# Fitting a minibinder to an Aha1-like domain

How does a small helical protein cover greasy side chains while accommodating the charges beside them? This site mixes aromatic and aliphatic residues with acidic loops, and burying a polar group costs energy unless it finds a partner.

The target is an Activator of Hsp90 ATPase homologue 1/2-like C-terminal domain-containing protein: MNTADFTTTILVSQSPEEVFNAVTNVRGWWSEEIEGNTAAQNDQFDYHYEDVHRCKIELIEVIPNQKVVWLVKENYFNFTEDKTEWTGTKPTFEITAKDGKTELRFTHFGLTSEYECFEICRGAWTNYIQNSLKKLIETGKGEPNATGKPQTENEKRLSKS

The starting binder has 63 residues: QLDLEELEELLALAEKKGMPPFILQIVRYFLKNANSKHFSKERRRRQYSFLMKMLRSFLSRRQ

Here is the predicted structure of the unmutated complex.
Amino acid sequence: MNTADFTTTILVSQSPEEVFNAVTNVRGWWSEEIEGNTAAQNDQFDYHYEDVHRCKIELIEVIPNQKVVWLVKENYFNFTEDKTEWTGTKPTFEITAKDGKTELRFTHFGLTSEYECFEICRGAWTNYIQNSLKKLIETGKGEPNATGKPQTENEKRLSKS
Amino acid sequence: QLDLEELEELLALAEKKGMPPFILQIVRYFLKNANSKHFSKERRRRQYSFLMKMLRSFLSRRQ
């Protein structure tokens, strides 16, 4: 049982500014196929992976080097009964200087064990934050979802039109 | 019908080839829960077909 919002934390030697720049470079750690703007307050972007997951996100609060709050404005999951589970929730990044290092706390406010997607989503977020984003911060290269390419004649035809 | 052993094999290979963590977790969720009452027969077949197609497509792009 888990009644709390999902959260995970990393500690890095890079500065708060370097962490902030990595967080807002969403194409660098989540997906290369992000459409829109990901860095400033009121920016909006769309994420997708195949027909599995699509969402539209707005950056509703951006405090340079300290905080980024996303609002999930629209969401679609093809694998849950309620296809829209993330809608209205707030993935939140909080950056704190800590004894010569920088702490990044990721909290997805609204993502709790009440949702069918919880175990799936917490596993995925843990990997993206603890591995991909951390690598982006520490080395300059993360592991975002790569750009896909069509594999069938039908997919090739549709992708060109 | 469902060949869950093949699905497990494709999952393992997709993980080695760098399939996104979110997708890997969806496949694992399906494998754990496919026979539960929460999956109607129609939902089970639809999701299985979709996951198999997606995994095969991903792996063919990683050859």
């Amino acid at each position: 049982m888990n009644t709390a919002d999902f959260t995970t934390t990393i500690l890095v030697s890079q500065s708060p500014e370097e962490v902030f720049n990595a967080v807002t470079n969403v194409r660098g750690w989540w997906s290369e196929e992000i459409e829109g703007n990901t860095a400033a307050q009121n920016d909006q972007f769309d994420y997708h992976y195949e027909d599995v997951h699509r969402c539209k996100i707005e950056l509703i609060e951006v405090i340079p080097n300290q905080k980024v709050v996303w609002l999930v404005k629209e969401n679609y999951f093809n694998f849950t009964e309620d296809k829209t589970e993330w809608t209205g929730t707030k993935p939140t990044f909080e950056i704190t200087a800590k004894d010569g290092k920088t702490e990044l706390r990721f909290t997805h406010f609204g993502l709790t064990s009440e949702y069918e997607c919880f175990e799936i989503c917490r596993g995925a977020w843990t990997n993206y934050i603890q591995n991909s984003l951390k690598k982006l911060i520490e080395t300059g290269k993360g592991e975002p979802n790569a750009t896909g390419k069509p594999q069938t004649e039908n997919e090739k035809r549709l992708s060109k039109s | 019908q469902l060949d869950l052993e093949e699905l497990e094999e494709l999952l393992a290979l997709a993980e080695k080839k760098g399939m996104p963590p979110f997708i890997l977790q969806i496949v694992r969720y399906f494998l754990k829960n496919a026979n539960s009452k929460h999956f109607s027969k129609e939902r089970r077949r639809r999701q299985y077909s979709f996951l198999m197609k997606m995994l095969r497509s991903f792996l063919s792009r990683r050859q």

Every structure and every change in binding here is computed, and none is measured. Mutations are always in the binder, and each variant is compared with the working design, the best so far.

## 1. Q25->L + R43->Y + Q47->E

Q25, in helix 2, touches target I120 and G123. In helix 3, Q47 touches target F79, while R43 hydrogen-bonds to that residue's backbone and forms salt bridges with target E81 and E116. Is predicted binding worse or better with these mutations?

Worse, and the variant's placement is uncertain. Removing a positive charge and adding a negative one probably suits this acidic patch poorly.

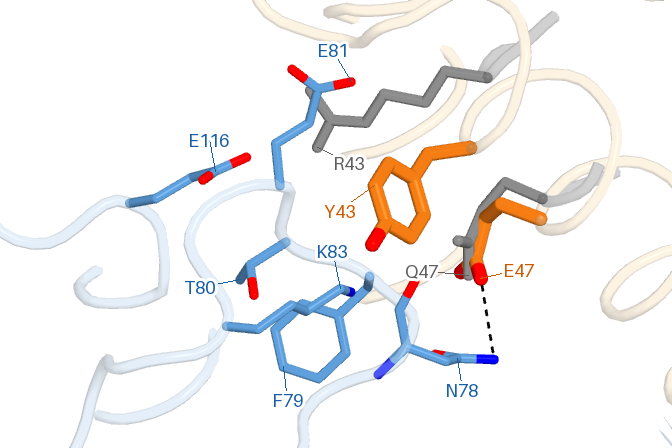
R43->Y + Q47->E near target F79, E81 and E116, with old side chains gray, new ones orange and target residues blue. These views use one predicted model apiece and draw its polar contacts as dashes; the discussion ignores those that don't recur across predictions.

## 2. Q25->V + F50->Y + R61->H

Q25 meets the target helix, F50 rests against target D51, V52 and N78, and R61 pairs with target E50. After these mutations, how well does the binder bind?

Less well, the prediction says, without settling on a pose. The lost salt bridge or tyrosine's added hydroxyl could contribute.

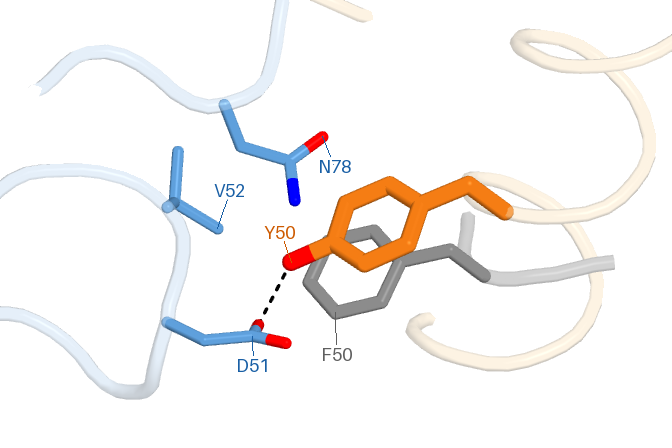
F50->Y beside target D51, V52 and N78.

## 3. F22->M + Q25->R + R43->Q

F22, in helix 2, sits among target H53, F77, F79, I120 and A124. Q25 also touches I120, and R43 holds two target glutamates. Would this variant outcompete the working design?

No, it is predicted to lose badly. Its contacts are unclear, but giving up both a buried ring and salt bridges is plausibly expensive.

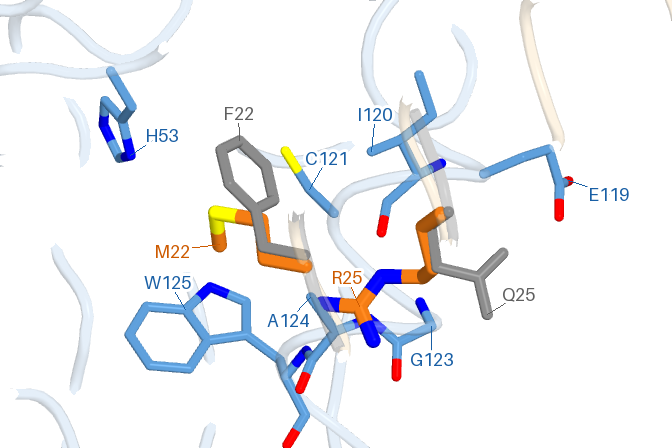
F22->M + Q25->R laid onto the earlier pose, near target H53, I120 and A124.

## 4. P21->Y + Q47->F + F50->L

P21 touches target N127 and Y128, Q47 target F79, and F50 target D51, V52 and N78. Assume these mutations are introduced: is binding predicted to drop?

No, it is predicted to stay level. Y21 lies along target G123, A124 and N127, and F47 keeps target F79, but L50 retains only target N78 and Q25 loses its contacts. Gains and losses may cancel, and nothing is carried forward.

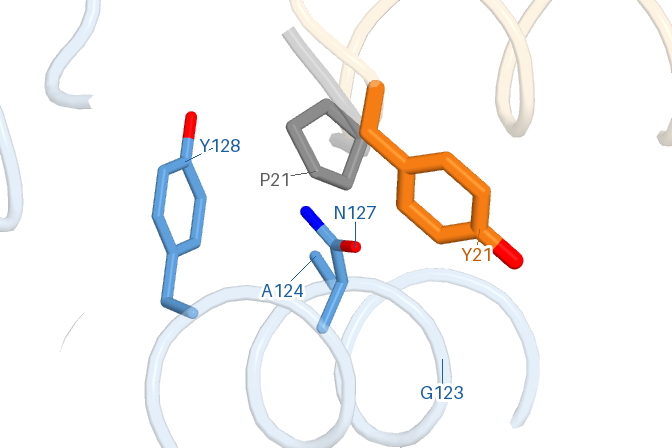
P21->Y beside target G123, A124, N127 and Y128.

## 5. P21->Q + I23->L + F58->M

P21 meets target N127 and Y128, I23 leans on target Y49 and V52, and F58 grazes the same Y49. Where does this variant belong: stronger binder, weaker binder or no change?

Weaker binder, by prediction, with no reliable placement. Glutamine may be too polar here, or leucine the less suitable shape.

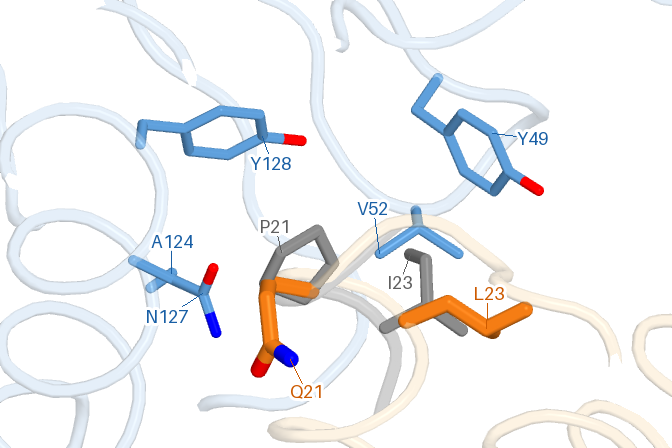
P21->Q + I23->L laid onto the earlier pose, near target Y49, V52 and N127.

## 6. P20->A + F50->M + S57->K

Loop residue P20 touches target Y49 and N145, F50 spans target D51, V52 and N78, and S57 skims target E155. How would binding shift?

It is predicted to hold steady, so the working design stays. A20 keeps target Y49, M50 keeps target N78, and K57 brushes target Q151. The lost contacts seem dispensable in this combination.

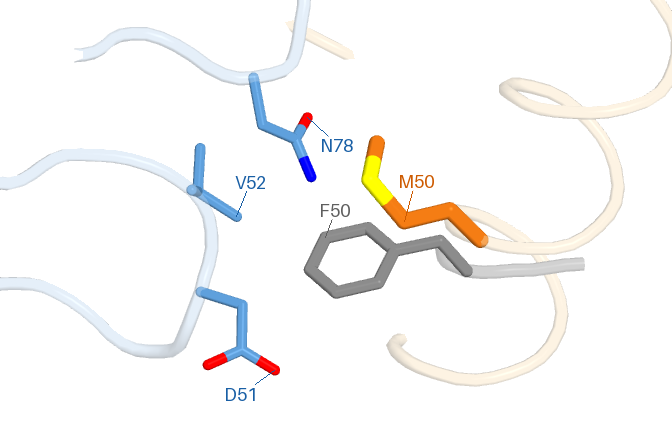
F50->M beside target D51, V52 and N78.

## 7. M19->L + P20->A + F22->R

M19 grazes target Y49, P20 rests on it, and F22 occupies the pocket beside target F77 and F79. Is predicted binding worse or better?

Far worse, and the pose is unresolved. Alanine at 20 is tolerated in variant 6, so suspicion falls on placing arginine's charge in a greasy pocket.

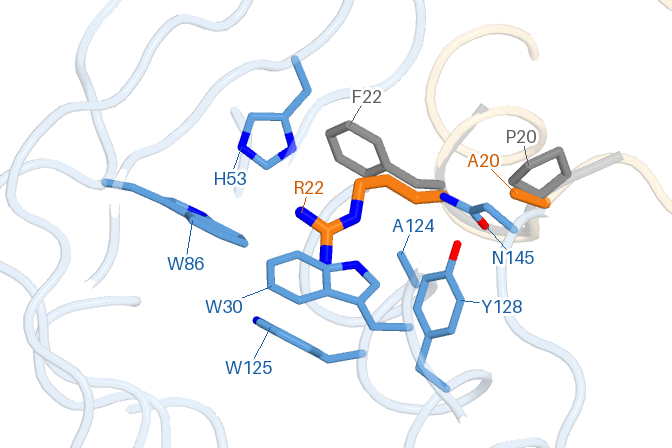
F22->R + P20->A laid onto the earlier pose, near target H53, A124, Y128 and N145.

## 8. M19->A + I26->L + F58->Y

M19 and F58 only brush target Y49, whereas I26, in helix 2, presses on target F79 and I120. How well does the binder bind afterward?

It is expected to bind less well. Leucine's different branching may fit poorly, but there is no dependable structure to show it.

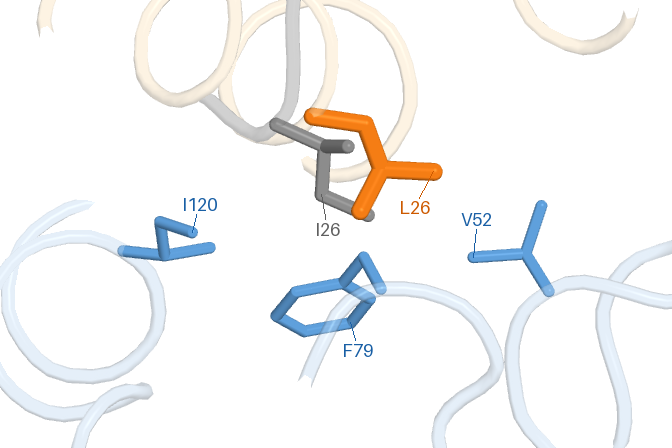
I26->L laid onto the earlier pose, near target V52, F79 and I120.

## 9. Y29->L + F50->L + R62->E

Y29 hydrogen-bonds to target E116 and touches target I120. F50 covers target V52 and its neighbors, and R62 grazes target A146. Would this variant outcompete the working design?

No, it is predicted to lose, and its contacts are uncertain. Variant 4 tolerates L50, so tyrosine's lost hydrogen bond or the added negative charge seems likelier to matter.

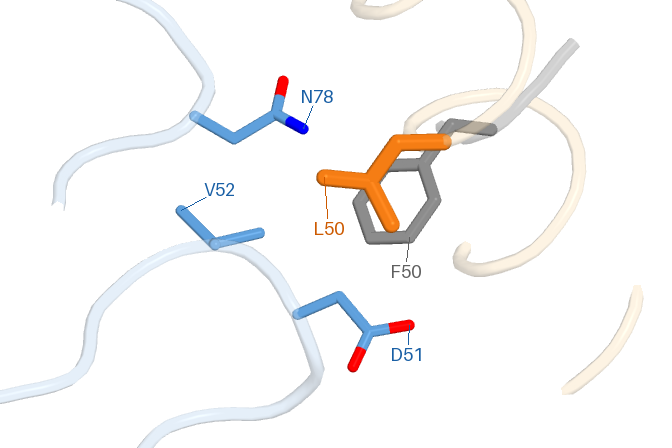
F50->L beside target D51, V52 and N78.

## 10. R43->S

R43 ties helix 3 to target E81, E116 and the F79 backbone. If this mutation comes alone, is binding predicted to drop?

Yes, it is, and the pose becomes doubtful. This isolates the arginine's value: short, neutral serine presumably cannot replace its polar network.

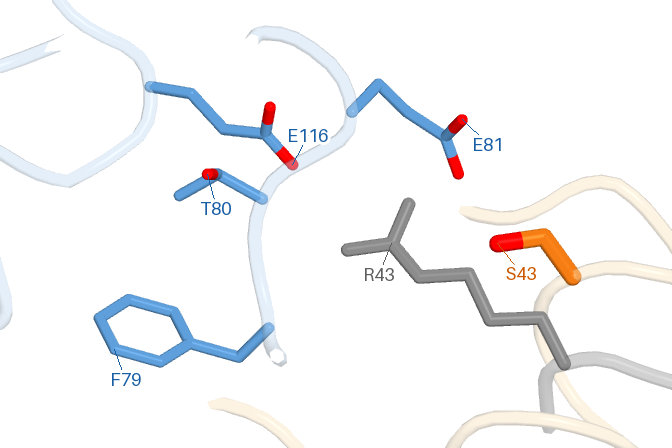
R43->S near target F79, T80, E81 and E116.

## 11. R46->M

R46, in helix 3, lies close to another positive charge, target K83. Does methionine make a stronger binder, a weaker binder or no change?

No change is predicted, and R46 stays. M46 finds no lasting contact, and the repulsion it removes is probably mild.

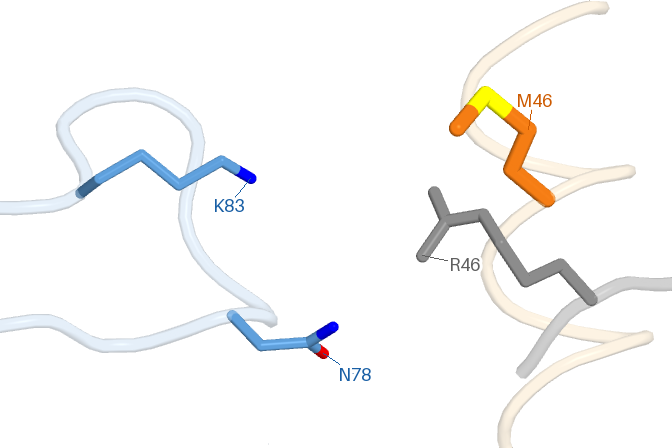
R46->M near target N78 and K83.

## 12. S57->K

S57, in helix 3, scarcely reaches target E155. How would binding shift with lysine there?

The prediction shows no real shift, so S57 stays. K57 forms a salt bridge with target E50, but such a pair may only just repay the cost of shedding water.

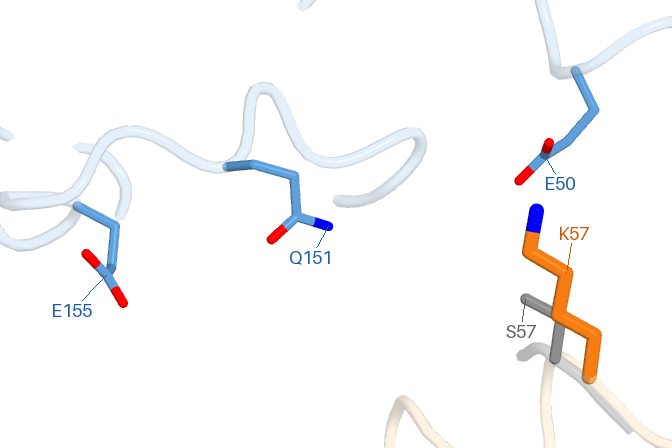
S57->K near target E50, Q151 and E155.

## 13. P20->V + R43->Q + F50->Y

P20 touches target Y49 and N145, R43 pairs with target E81 and E116, and F50 meets target D51, V52 and N78. Is predicted binding worse or better?

Far worse, with no trustworthy pose. Losing R43 probably contributes, and the other mutations may add to the cost.

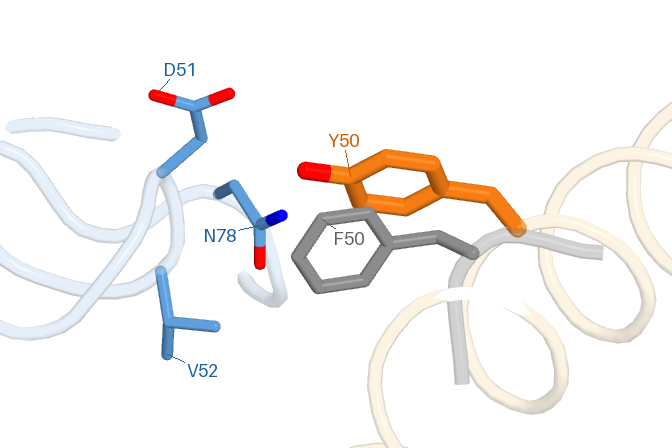
F50->Y laid onto the earlier pose, beside target D51, V52 and N78.

## 14. P20->N

P20 sits just before helix 2, against target Y49 and N145. How well does the binder bind with asparagine there?

Better than before, by prediction, and N20 enters the working design. It keeps target Y49 and hydrogen-bonds to target Y128 and N145, which proline's side chain cannot do and which likely explains the gain. Elsewhere, F22 gains target V52, M54 gains target E50, and P21 leaves target Y128.

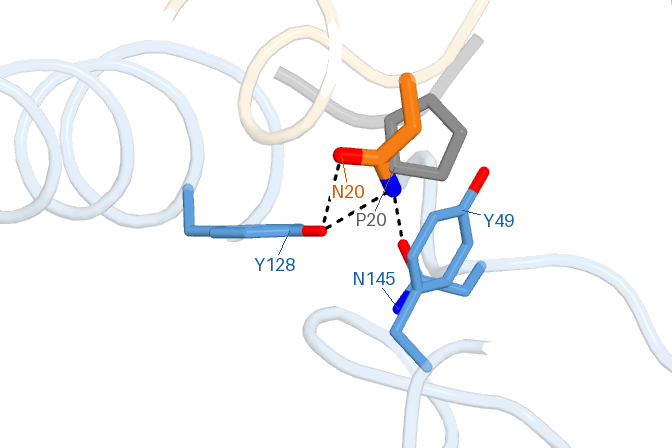
P20->N beside target Y49, Y128 and N145.

## 15. F30->L + N33->R + K37->G

F30 and N33 in helix 2, and K37 in the following loop, have no persistent target contacts. Would this variant outcompete the working design?

No, it is predicted to lose heavily, and it cannot be placed reliably. Contacts do not explain this; perhaps the binder's own fold suffers.

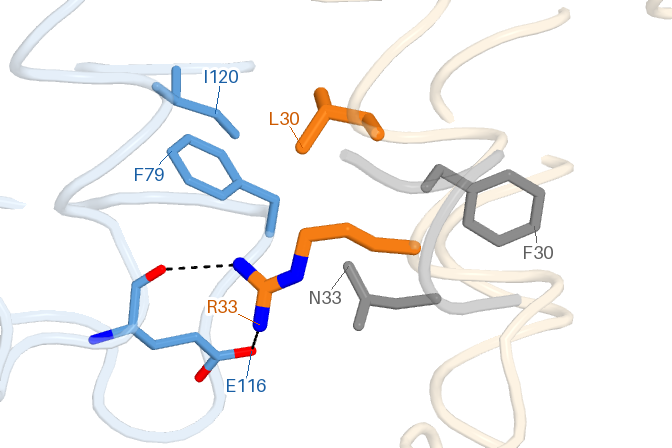
N33->R + F30->L with target F79, E116 and I120.

## 16. P21->F + I23->M + I26->V

P21 now touches target N127, I23 target Y49 and V52, and I26 target F79 and I120. With all three replaced, is binding predicted to drop?

No, it is predicted to rise, and all three are kept. F21 covers target G123, A124 and N127, M23 retains both partners, and V26 keeps only target F79. F22 gains target Y49 and R43 target T80, while F50 loses target N78 and M54 target V52. Broader packing may help, but Y21 makes similar contacts in variant 4 without a net gain, so F21 cannot take sole credit.

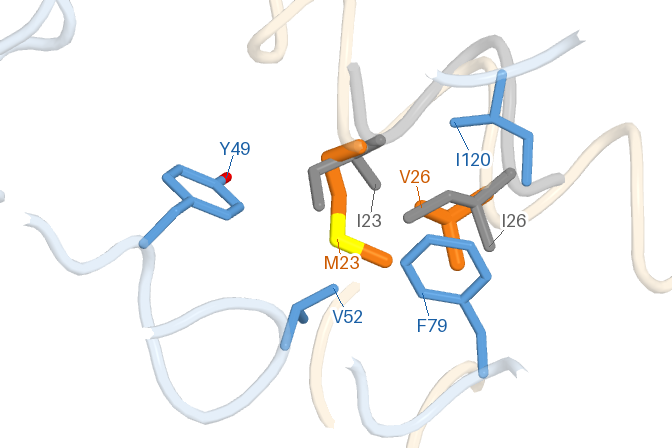
I26->V + I23->M near target Y49, V52, F79 and I120.

## 17. K41->R + R45->E + R62->N

K41 and R45 in helix 3, and R62 in the tail, make no sustained contact with the target. Is this a stronger binder, a weaker binder or no change?

A stronger binder, as computed, and it becomes the working design. The new residues make no sustained contact either, so the interface leaves the gain unexplained.

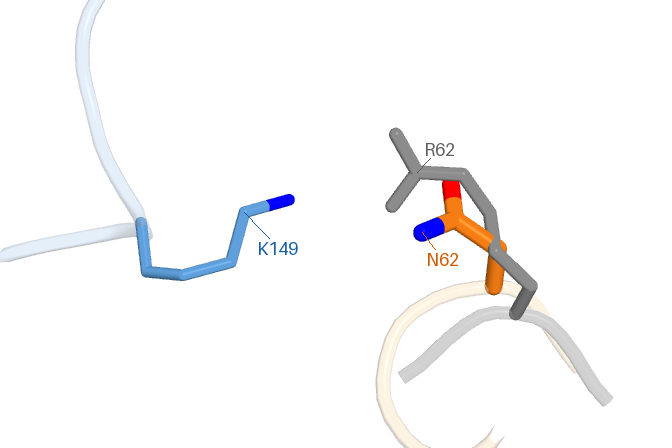
R62->N with target K149.

## 18. V26->M + H38->N + F50->Q

V26 touches target F79, loop residue H38 grazes target E81, and F50 again spans target D51, V52 and N78. How would binding shift?

It is predicted to weaken greatly. M26 reaches target V52, F79 and I120, and contact with V52 is lost by M23 and regained by M54. N38 has no steady partner, and Q50 only hydrogen-bonds to target N78. Crowding at 26 or lost nonpolar packing at 50 could be responsible.

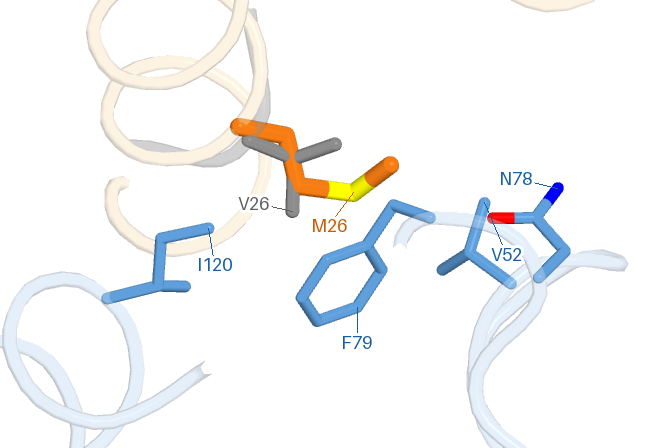
V26->M near target V52, N78, F79 and I120.

## 19. N20->D + R43->Q + M54->L

N20 hydrogen-bonds to target Y128 and N145, R43 bridges target E81 and E116, and M54 touches target E50. Is predicted binding worse or better?

Far worse, and the geometry is uncertain. Glutamine cannot form salt bridges, and aspartate trades a hydrogen-bond donor for a negative charge, so both polar anchors probably suffer.

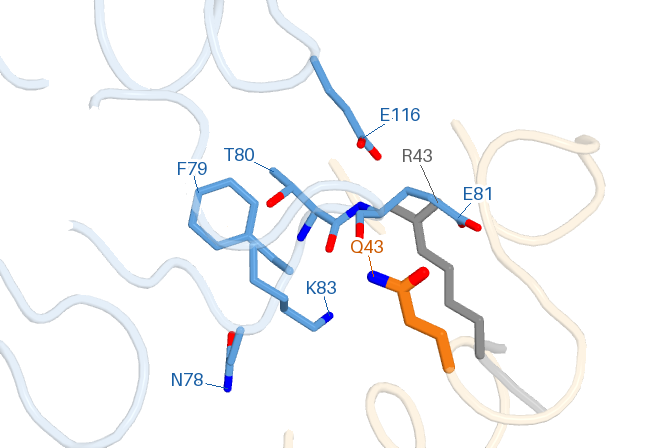
R43->Q near target F79, T80, E81 and E116.

## What this target wants

The best design is variant 17, predicted to bind far better than the start. It carries P20->N + P21->F + I23->M + I26->V + K41->R + R45->E + R62->N.

Its sequence is: QLDLEELEELLALAEKKGMNFFMLQVVRYFLKNANSKHFSRERRERQYSFLMKMLRSFLSRNQ

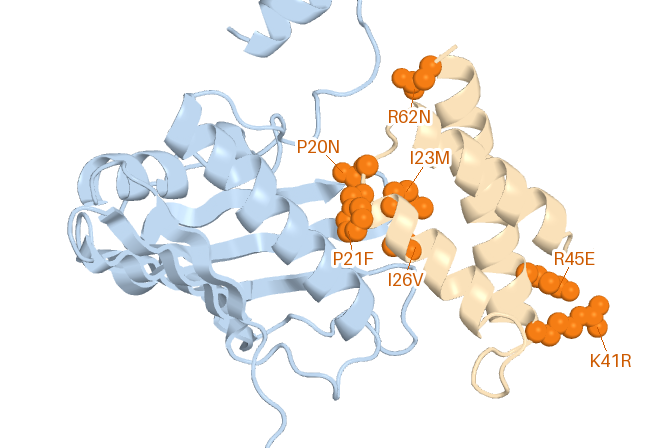
The final complex, with the target pale blue, the binder pale orange and side chains that differ from the start as orange spheres.

The predictions favor a nonpolar face on helix 2. F22 fills the pocket around target H53, F77, F79, I120 and A124, and both variants replacing it fare far worse, though neither changes it alone. Around it, an aromatic ring at 21, methionine at 23 and a compact valine at 26 are favored as a set.

They also favor polar anchors beside that face: a neutral amide at 20 for target Y128 and N145, and arginine at 43 for target E81, E116 and the F79 backbone. Single mutations support both. Less direct evidence favors keeping Y29 for target E116 and a nonpolar residue at 50, where phenylalanine, leucine and methionine all appear acceptable.

The predictions argue against losing R43 and, from combined mutations only, against charge at 20 or 22, longer side chains at 26 and polar groups at 50. An extra salt bridge at 57 or charge relief at 46 brings no predicted benefit. Positions without target contacts still deserve care, since changing them can move predicted binding either way.